The binder, an antibody Fv, covers a patch of ferredoxin:thioredoxin reductase made of helix faces, cysteine-bearing loops and a proline-rich stretch near the C-terminus. Hydrophobic side chains share this surface with several acidic ones.

Target sequence: MNDIEDFIQKSADKNGWALQPDETFLKTVKEGLVKNLETYGYYLCPCREGWGNRFKDRDITCPCDYAEADIKESGNCYCGLFLSKEAAAAGKAPQAIPDLRPDEKYPD

Starting design: VH: EVKLVESGGGLVQPGGSLSLSCAASGFTFDDYIMTWVRQPPGKALEWLALINSESYGGTTEYSASVKGRFTISRDNSQSILYLQMNALRAEDSATYYCTRATFTLISFAYWGQGTTLTVSS VL: DIQMTQSPASLSVSVGETVTITCRATKNISLGLAWYQQKQGRSPQLLVYAVAVLKDGVPSRFSGSGSGTQFSLRINSLQSEDFGNYYCQHSHRKKFTFGGGTKLEIK

Structure prediction before any mutation:
């Protein structure tokens, strides 16, 4: 098991979430996380623009600060990596949800 | 089963106003982000506006090209999406599509057949 | 303020050929990249979302790929029903931008 597999499974287990059941979608997000680790040195959310600074990007370092609220409300997080166990068991397709990160936290 | 039907297009003079509507069926309208996209004749697609689901407060976003002139709104009880267009210009001439935003990171999976607006003197 | 450049603008090919359409962004973008097909006189139809995920019902001869600033749609073994216009689309900071389009014509 490689480091990304272990990381996402541990993150899901810690929070009581399921991983994305669509294998192609899951692979795409995992590749984005691995690329960001290589580029920035941390698992920056592959679905959001970051500063490239660990401190400024803390809220969007996987699992992001917005994931719990989004999963409770819609059954999936913004990137679709994590789902509620209920949504995953139901075979829910990833739902489009708004990005709730405040604009002032983004780079110009 | 998802169905979106736009109406309200027509011929309008520059500076005029027009309201488009989109009747939605086959899904729980309240739960979805809805958008408007247009396409001028022979040109590329252009996103105009979105309105978030009721659970996210029904907030709106606009492209720079229409902000201040166009207003997106929804009637969740009737499952109708609206686009109020004011201060119309010749470059607003296009086919206007109602779309449902679907899938993470917002893709437009369901489209109506479109309604055509012509702005001409 | 991300610009999308889609290439080629048009392509003349024969049934059975393999084609690749490219979409480039001015900065590293998220996974929110989608591809659409639009046949003449018809509404656009979603083919691929999240870079590489085929929408249900889309033939497996279509595939999406890419990362960073460059993304591609590949059509293997082109069929007569595949001719039309193709658009990429991305989301960035609550804005959504389509590429300029690629017209795929029969040779």
């Amino acid at each position: 098991m490689n480091d990304i597999e272990d990381f996402i499974q541990k993150s899901a287990d810690k929070n009581g979430w399921a991983l994305q059941p669509d294998e192609t979608f899951l692979k795409t997000v995992k590749e984005g996380l691995v690329k960001n680790l290589e580029t920035y040195g941390y698992y920056l959310c592959p679905c959001r623009e970051g500063w490239g600074n660990r401190f400024k990007d803390r809220d969007i370092t996987c699992p992001c600060d917005y994931a719990e609220a989004d999963i409770k409300e819609s059954g999936n997080c913004y990137c679709g990596l994590f789902l509620s166990k209920e949504a995953a068991a139901a075979g829910k397709a990833p739902q489009a949800i708004p990005d709730l990160r405040p604009d002032e936290k983004y780079p110009d | 089963e998802v169905k979106l039907v736009e109406s309200g297009g027509g011929l309008v003079q520059p500076g005029g106003s027009l309201s488009l509507s989109c009747a939605a069926s086959g899904f729980t309208f309240d739960d979805y982000i809805m958008t408007w996209v247009r396409q001028p004749p022979g040109k590329a697609l252009e996103w105009l506006a979105l309105i978030n689901s009721e659970s996210y407060g029904g907030t709106t976003e606009y492209s720079a090209s229409v902000k201040g002139r166009f207003t997106i709104s929804r009637d969740n009880s009737q499952s109708i999406l609206y686009l109020q267009m004011n201060a119309l210009r010749a470059e607003d001439s296009a086919t206007y599509y109602c779309t449902r935003a679907t899938f993470t990171l917002i893709s437009f999976a369901y489209w109506g057949q479109g309604t055509t607006l012509t702005v001409s003197s | 303020d991300i610009q999308m450049t889609q290439s080629p603008a048009s392509l003349s090919v024969s049934v059975g050929e393999t084609v690749t359409i490219t979409c480039r962004a001015t900065k590293n973008i998220s996974l929110g990249l989608a591809w659409y097909q639009q046949k003449q006189g018809r509404s656009p139809q979603l083919l691929v979302y999240a870079v590489a995920v085929l929408k249900d019902g889309v033939p497996s001869r279509f595939s999406g790929s890419g990362s960073g600033t460059q993304f591609s749609l590949r059509i293997n073994s082109l069929q007569s029903e595949d001719f039309g216009n193709y658009y990429c689309q991305h989301s960035h900071r609550k804005k959504f931008t389509f590429g300029g389009g690629t017209k795929l014509e029969i040779k």

Numbering runs sequentially along each chain, not by an antibody scheme. All structures and binding effects described here are computed predictions, not measurements. Each variant is compared with the parent, the best design up to that point.

## Variant 1

Heavy-chain Thr104Pro with light-chain Val53Ile/His92Phe is predicted to be beneficial. Pro104 keeps target Phe25 but leaves Cys79 and Gly80, while heavy-chain Phe103 gains Phe25 and Gly80. Ile53 extends to target Thr28. Phe92 trades a hydrogen bond to target Glu49 for wider contact along Cys47, Arg48 and Glu49. Better nonpolar coverage may explain the gain, and all three changes enter the parent.

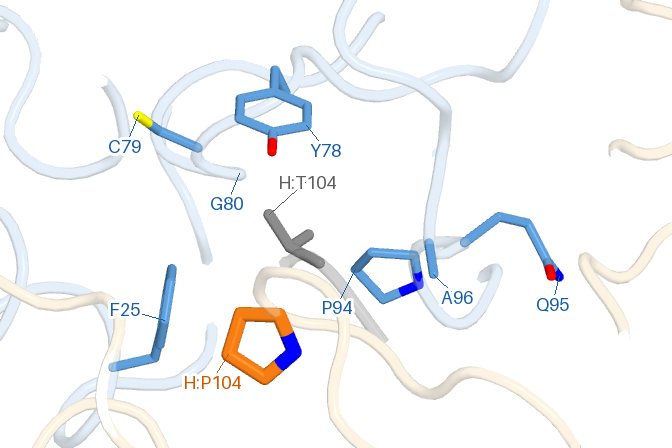
Heavy-chain Thr104Pro near target Phe25, Cys79 and Gly80, with the old side chain gray, the new one orange and target residues blue. Dashes in these pictures mark polar contacts in a single prediction; the description keeps to bonds found in a majority of the models.

## Variant 2

For light-chain Leu31Met/Ala50Lys/Phe92Gln, the predicted effect is strongly negative. No reliable complex emerges, so the new contacts are unknown. In the parent, Leu31 rests against target Thr28, Val29 and Pro46, and Ala50 lies near Phe25, where a long, charged lysine may fit poorly.

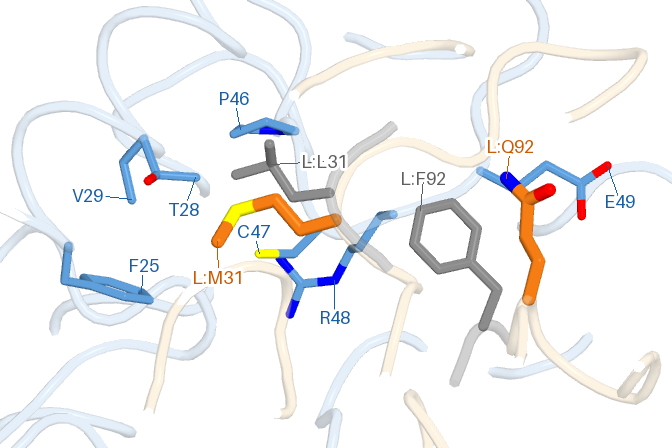
Light-chain Leu31Met/Phe92Gln with target Val29, Pro46 and Glu49.

## Variant 3

Heavy-chain Thr102Leu plus light-chain Lys27His/Ser30Trp is predicted to be highly deleterious. His27 gives up the salt bridge to target Glu49. Trp30 reaches target Glu31 and Gly32 but loses serine's hydrogen bond to the Pro46 backbone, and its bulk may be hard to accommodate. Leu102 remains peripheral.

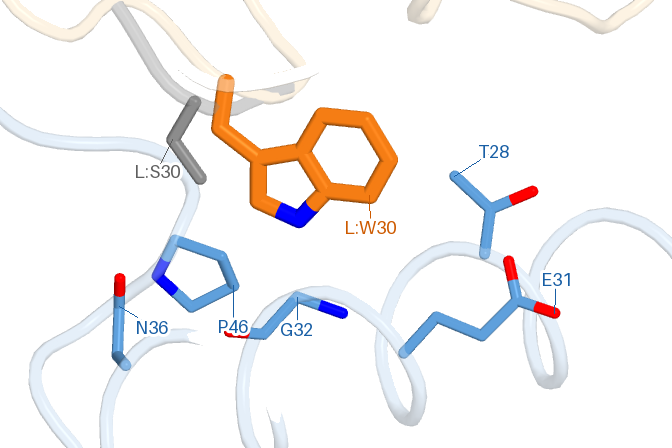
Light-chain Ser30Trp beside target Glu31, Gly32 and Pro46.

## Variant 4

The prediction for heavy-chain Asp31Asn with light-chain Ile53Glu/Phe92Glu is neutral. Glu53 exchanges nonpolar contacts for a hydrogen bond to target Thr28. Glu92 still lies along target Cys47 to Glu49 and adds a backbone hydrogen bond to Glu49, so this site seems not to require a ring. Asn31 stays at the margin, and the parent stands.

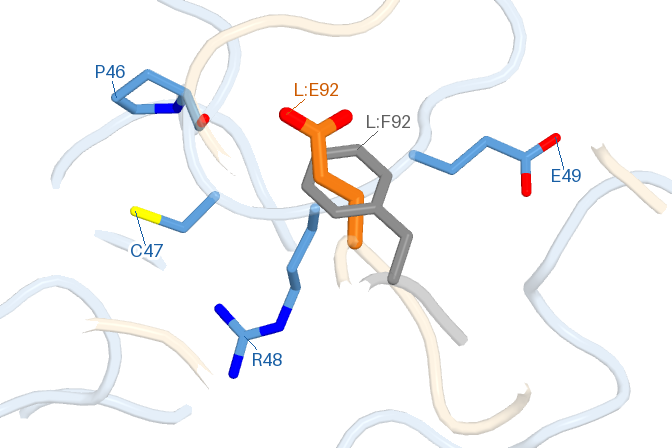
Light-chain Phe92Glu along target Cys47, Arg48 and Glu49.

## Variant 5

Combining heavy-chain Tyr32Phe/Pro104Ser with light-chain Leu31Asn has a large negative predicted effect. Asn31 preserves the backbone hydrogen bond to target Pro46 but loses leucine's fit against Thr28, Val29 and Pro46, suggesting that the bond alone is insufficient. Ser104 shifts from target Phe25 to Tyr78, and Phe32 lets go of Gln95.

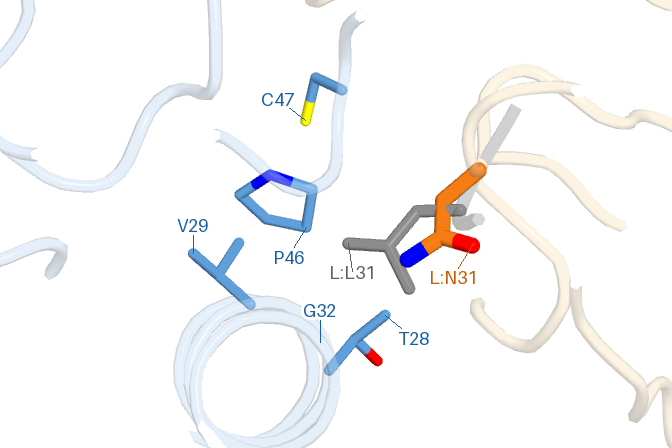
Light-chain Leu31Asn with target Thr28, Val29 and Pro46.

## Variant 6

Heavy-chain Tyr32Asn and light-chain Ser30Leu/Ile53Leu are together predicted to be deleterious. Leu30 spreads over target Pro46 to Arg48, but the hydrogen bonds from light-chain positions 30 and 31 to Pro46 disappear, perhaps because the larger side chain displaces the loop. Asn32 loses target Gln95, and Leu53 loses Thr28.

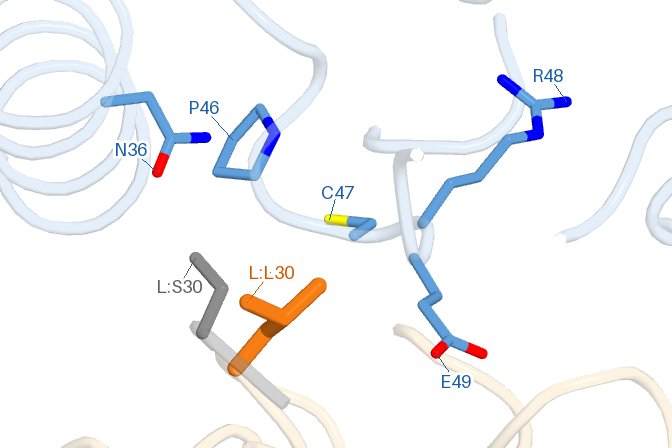
Light-chain Ser30Leu beside target Pro46, Cys47 and Arg48.

## Variant 7

With heavy-chain Phe103Ile and light-chain Ile53Pro/Phe92Tyr, the predicted effect is negative. Ile103 retains target Pro94 and Gln95 but not Phe25, Cys79, Gly80 or Ala96. Pro53 falls short of target Thr28, and Tyr92 hydrogen-bonds to Glu49 while leaving Cys47 and Arg48. Coverage shrinks at all three sites, which may add up.

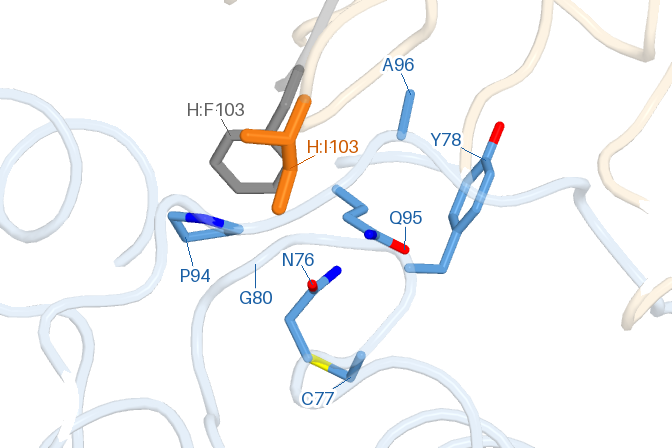
Heavy-chain Phe103Ile near target Gly80, Pro94 and Gln95.

## Variant 8

Heavy-chain Phe103Asn with light-chain Ser30Gly/Phe92Ile is predicted to be neutral. Asn103 only grazes target Pro94 to Ala96, Gly30 drops the hydrogen bond to Pro46, and Ile92 holds just Glu49. New contacts may compensate: heavy-chain Pro104 reaches target Cys79 and Pro94, and light-chain Tyr49 meets Phe25. The changes are not kept.

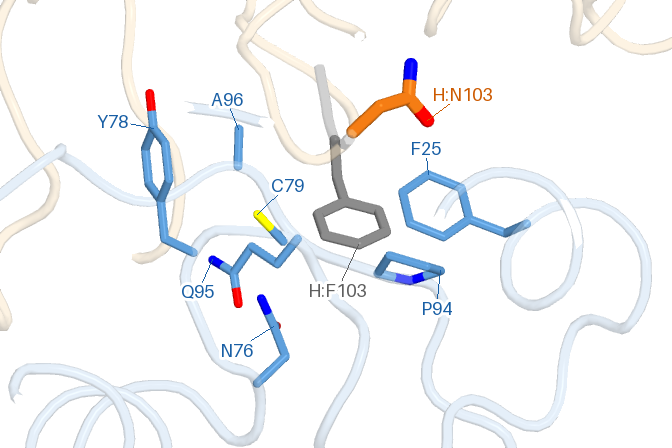
Heavy-chain Phe103Asn near target Pro94, Gln95 and Ala96.

## Variant 9

Heavy-chain Ser55Arg plus light-chain Lys27His/Lys94Asn leaves predicted binding about the same. Salt bridges to target Glu49 and Asp103 go with the lysines, but light-chain Arg93 picks up Asp103, and Asn94 keeps the hydrogen bond to the Asp99 backbone. Arg55 bonds to the backbone of target Glu73, though near the like-charged Lys92. Neither lysine appears essential, and the parent stays.

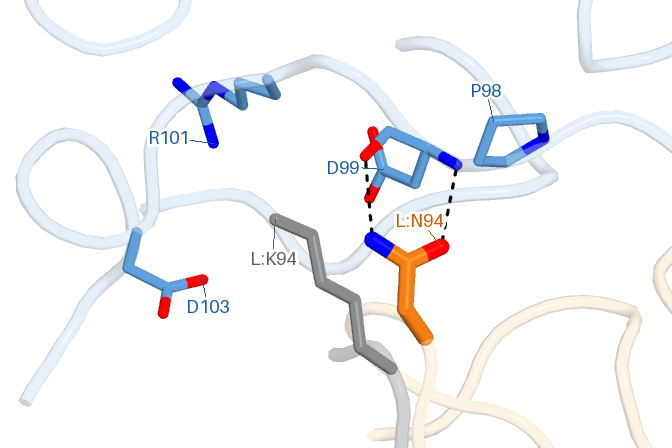
Light-chain Lys94Asn with target Pro98, Asp99 and Asp103.

## Variant 10

The predicted effect of light-chain Asn28Asp/Ser30Asp/Lys94Gly is negative. Asp28 gains a salt bridge to target Lys35, and Asp30 hydrogen-bonds to Asn36 instead of Pro46. Gly94 loses target Asp99 and Asp103 altogether. That loss, or added negative charge against an acidic target, may outweigh the new bonds.

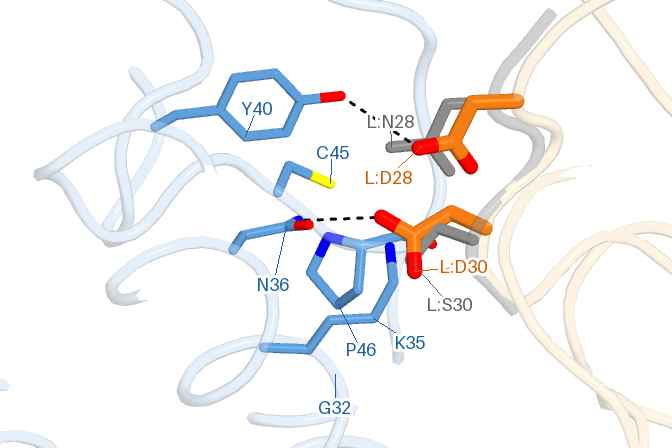
Light-chain Asn28Asp/Ser30Asp near target Lys35, Asn36 and Tyr40.

## Variant 11

For heavy-chain Thr102Ser with light-chain Ser30Gly/Ala52Lys, the predicted effect is positive. Lys52 forms a salt bridge with target Glu31, where alanine had no lasting contact. Gly30 surrenders the hydrogen bond to target Pro46, while light-chain Leu31 gains Cys47. Ser102 still only skims target Ala96. The charge pair and a closer-fitting loop could both contribute, and this variant becomes the parent.

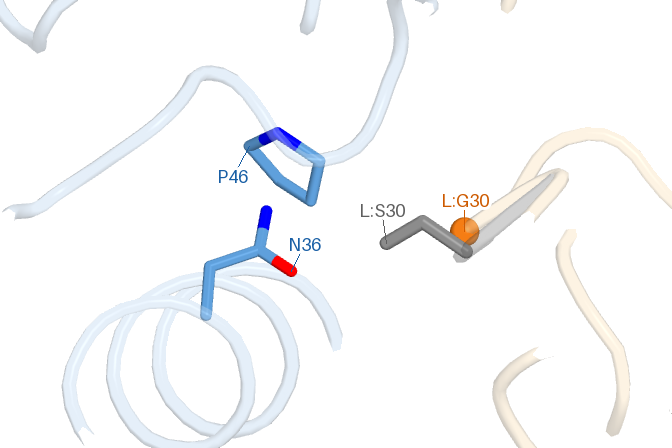
Light-chain Ser30Gly beside target Asn36 and Pro46.

## Variant 12

Light-chain Lys52Asp/Lys55Val/Phe92Leu is predicted to be neutral. Asp52 faces the like-charged target Glu31 but hydrogen-bonds to Thr28, so the salt bridge looks replaceable. Leu92 keeps target Arg48 and Glu49 while losing Cys47, and position 55 stays off the interface. The parent is retained.

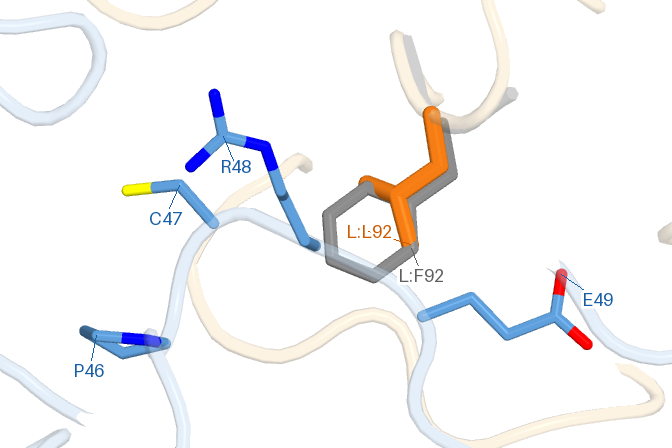
Light-chain Phe92Leu along target Cys47, Arg48 and Glu49.

## Variant 13

Heavy-chain Asp31Tyr/Ser102Arg/Pro104Asp has a strongly negative predicted effect. Tyr31 and Arg102 remain marginal, and Asp104 still meets target Phe25, so their contacts explain little. A carboxylate beside that ring, or the loss of proline's rigidity, could be costly. Nearby, heavy-chain Tyr32 loses target Gln95 and Phe103 loses Gly80.

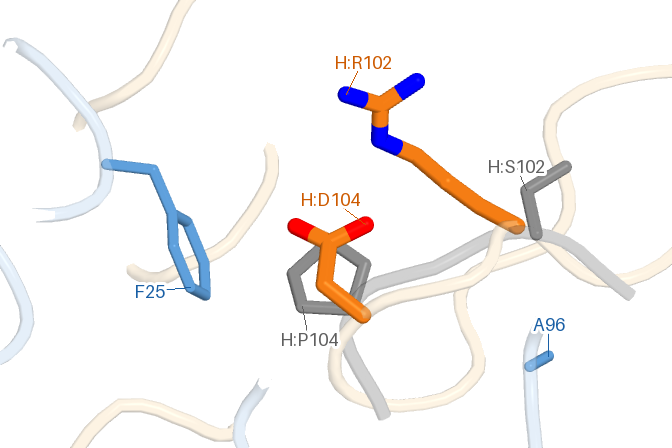
Heavy-chain Ser102Arg/Pro104Asp with target Phe25 and Ala96.

## Variant 14

Heavy-chain Asp31Ser/Pro104Asn with light-chain Asn28Tyr is predicted to be deleterious. Asn104 leaves target Phe25 to hydrogen-bond with the Cys77 and Gln95 backbones, while heavy-chain Phe103 loses Gly80 and Gln95. Ser31 bonds to target Gln95, and Tyr28 switches from Tyr40 to Asn36. The new polar contacts may not repay the cost of shedding water.

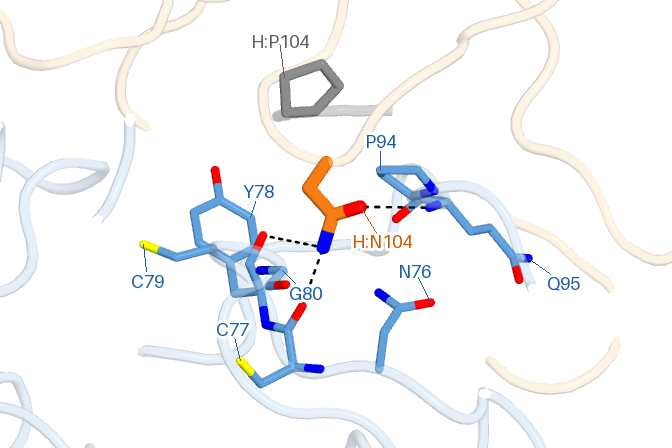
Heavy-chain Pro104Asn among target Cys77, Cys79 and Gln95.

## Variant 15

Light-chain Gly30Ser/Ile53Pro/Phe92His gives a negative predicted effect. Ser30 hydrogen-bonds to the backbone of target Cys47, and His92 to Glu49. However, His92 uncovers target Cys47 and Arg48, and Pro53 again misses Thr28. Lost coverage seems to outweigh the added bonds.

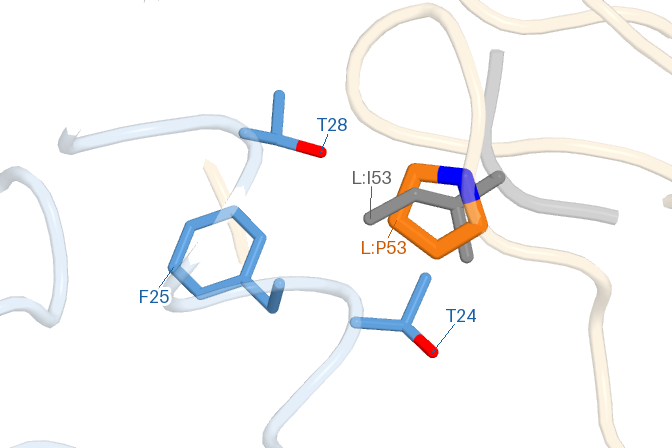
Light-chain Ile53Pro facing target Thr24, Phe25 and Thr28.

## Variant 16

Light-chain Asn28His/Ile29Leu/Leu31Pro is predicted to be severely deleterious. Pro31 keeps target Pro46 and Cys47 but loses Thr28, Val29 and the backbone hydrogen bond to Pro46, which proline has no amide hydrogen to donate. His28 no longer bonds to target Tyr40, and Leu29 makes no lasting contact. The loop probably loses its anchor.

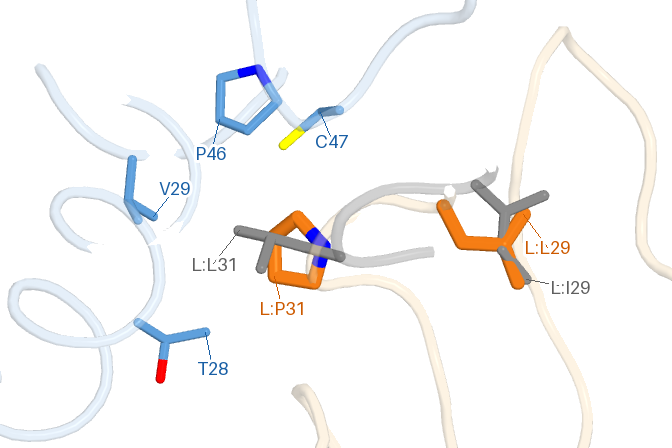
Light-chain Ile29Leu/Leu31Pro near target Thr28, Val29 and Pro46.

## Variant 17

For heavy-chain Ile33Leu/Tyr56Asn with light-chain Ile53Trp, the predicted effect is large and negative. Tyr56 hydrogen-bonds to target Asp70 and Ser74 while lying against Glu73, Ile97, Pro98 and Leu100; the shorter Asn56 keeps only Ser74 and Pro98. Leu33 withdraws from target Ile97 and Pro98, likely compounding the loss. Trp53 bonds to target Thr28 but leaves Phe25.

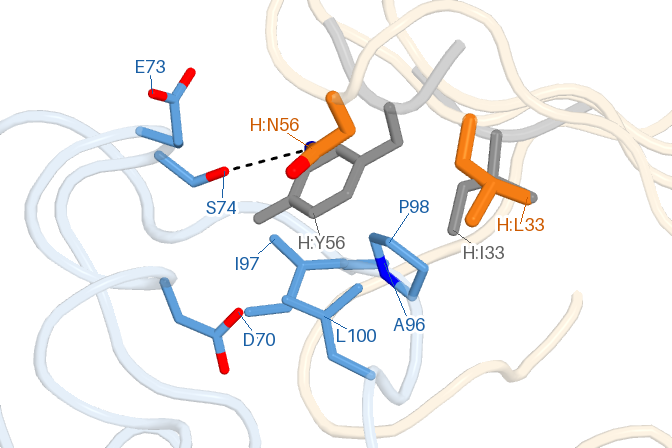
Heavy-chain Ile33Leu/Tyr56Asn with target Asp70, Ser74, Ile97 and Pro98.

## Variant 18

Heavy-chain Phe103Tyr/Pro104Phe plus light-chain Leu31Gly is predicted to be strongly deleterious. Gly31 loses leucine's nonpolar contacts and the backbone bond to target Pro46. Phe104 touches target Phe25 and Cys79, but Tyr103 pulls away from both and from Gly80. Both loops appear less well seated.

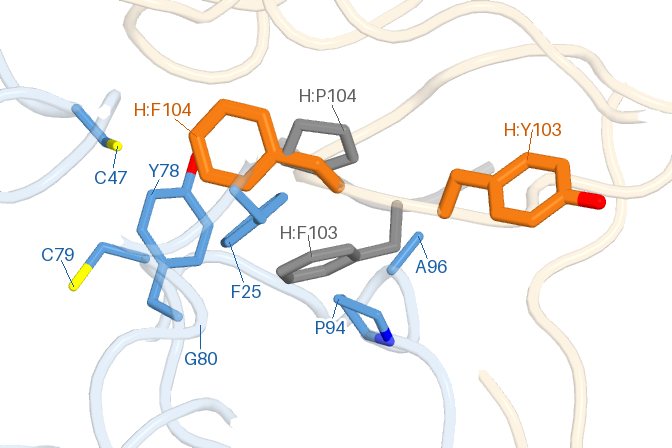
Heavy-chain Phe103Tyr/Pro104Phe near target Phe25, Cys79 and Pro94.

## What the target wants

The best design is variant 11, with a confidently modelled interface and better predicted binding than the start. It carries heavy-chain Thr102Ser/Thr104Pro and light-chain Ser30Gly/Ala52Lys/Val53Ile/His92Phe.

Final design: VH: EVKLVESGGGLVQPGGSLSLSCAASGFTFDDYIMTWVRQPPGKALEWLALINSESYGGTTEYSASVKGRFTISRDNSQSILYLQMNALRAEDSATYYCTRASFPLISFAYWGQGTTLTVSS VL: DIQMTQSPASLSVSVGETVTITCRATKNIGLGLAWYQQKQGRSPQLLVYAVKILKDGVPSRFSGSGSGTQFSLRINSLQSEDFGNYYCQHSFRKKFTFGGGTKLEIK

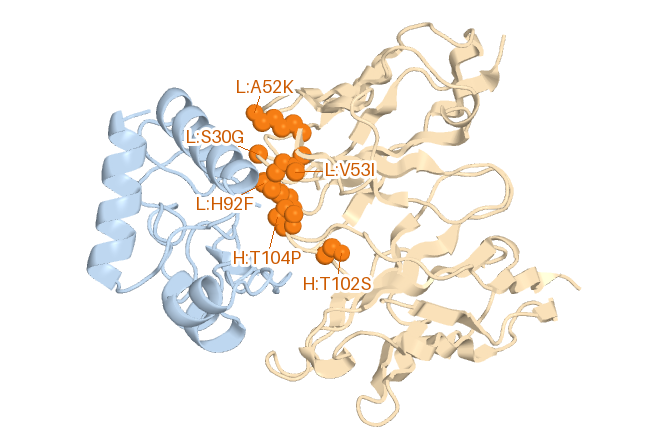
The final complex, with the target pale blue, the binder pale orange and side chains that differ from the start as orange spheres.

No change is tested alone, so these preferences are inferred. The predictions favor light-chain Leu31 against target Thr28, Val29, Pro46 and Cys47, with its backbone bond intact and a small residue, such as glycine, at position 30. On the heavy chain they favor Pro104 beside target Phe25, and Ile33 and Tyr56 over Ile97 and Pro98, with the tyrosine long enough to bond to Asp70 and Ser74.

Heavy-chain Phe103 and light-chain Ile53 and Phe92 supply nonpolar coverage, although each is replaceable in some combination. Light-chain lysines and Arg93 suit the acidic rim of target Glu31, Glu49 and Asp103, but no single lysine salt bridge appears indispensable.

The predictions disfavor replacing light-chain Leu31 or heavy-chain Pro104, shortening heavy-chain Tyr56, enlarging light-chain position 30, putting proline at light-chain position 53, and assuming that extra hydrogen bonds will make up for a poorer fit.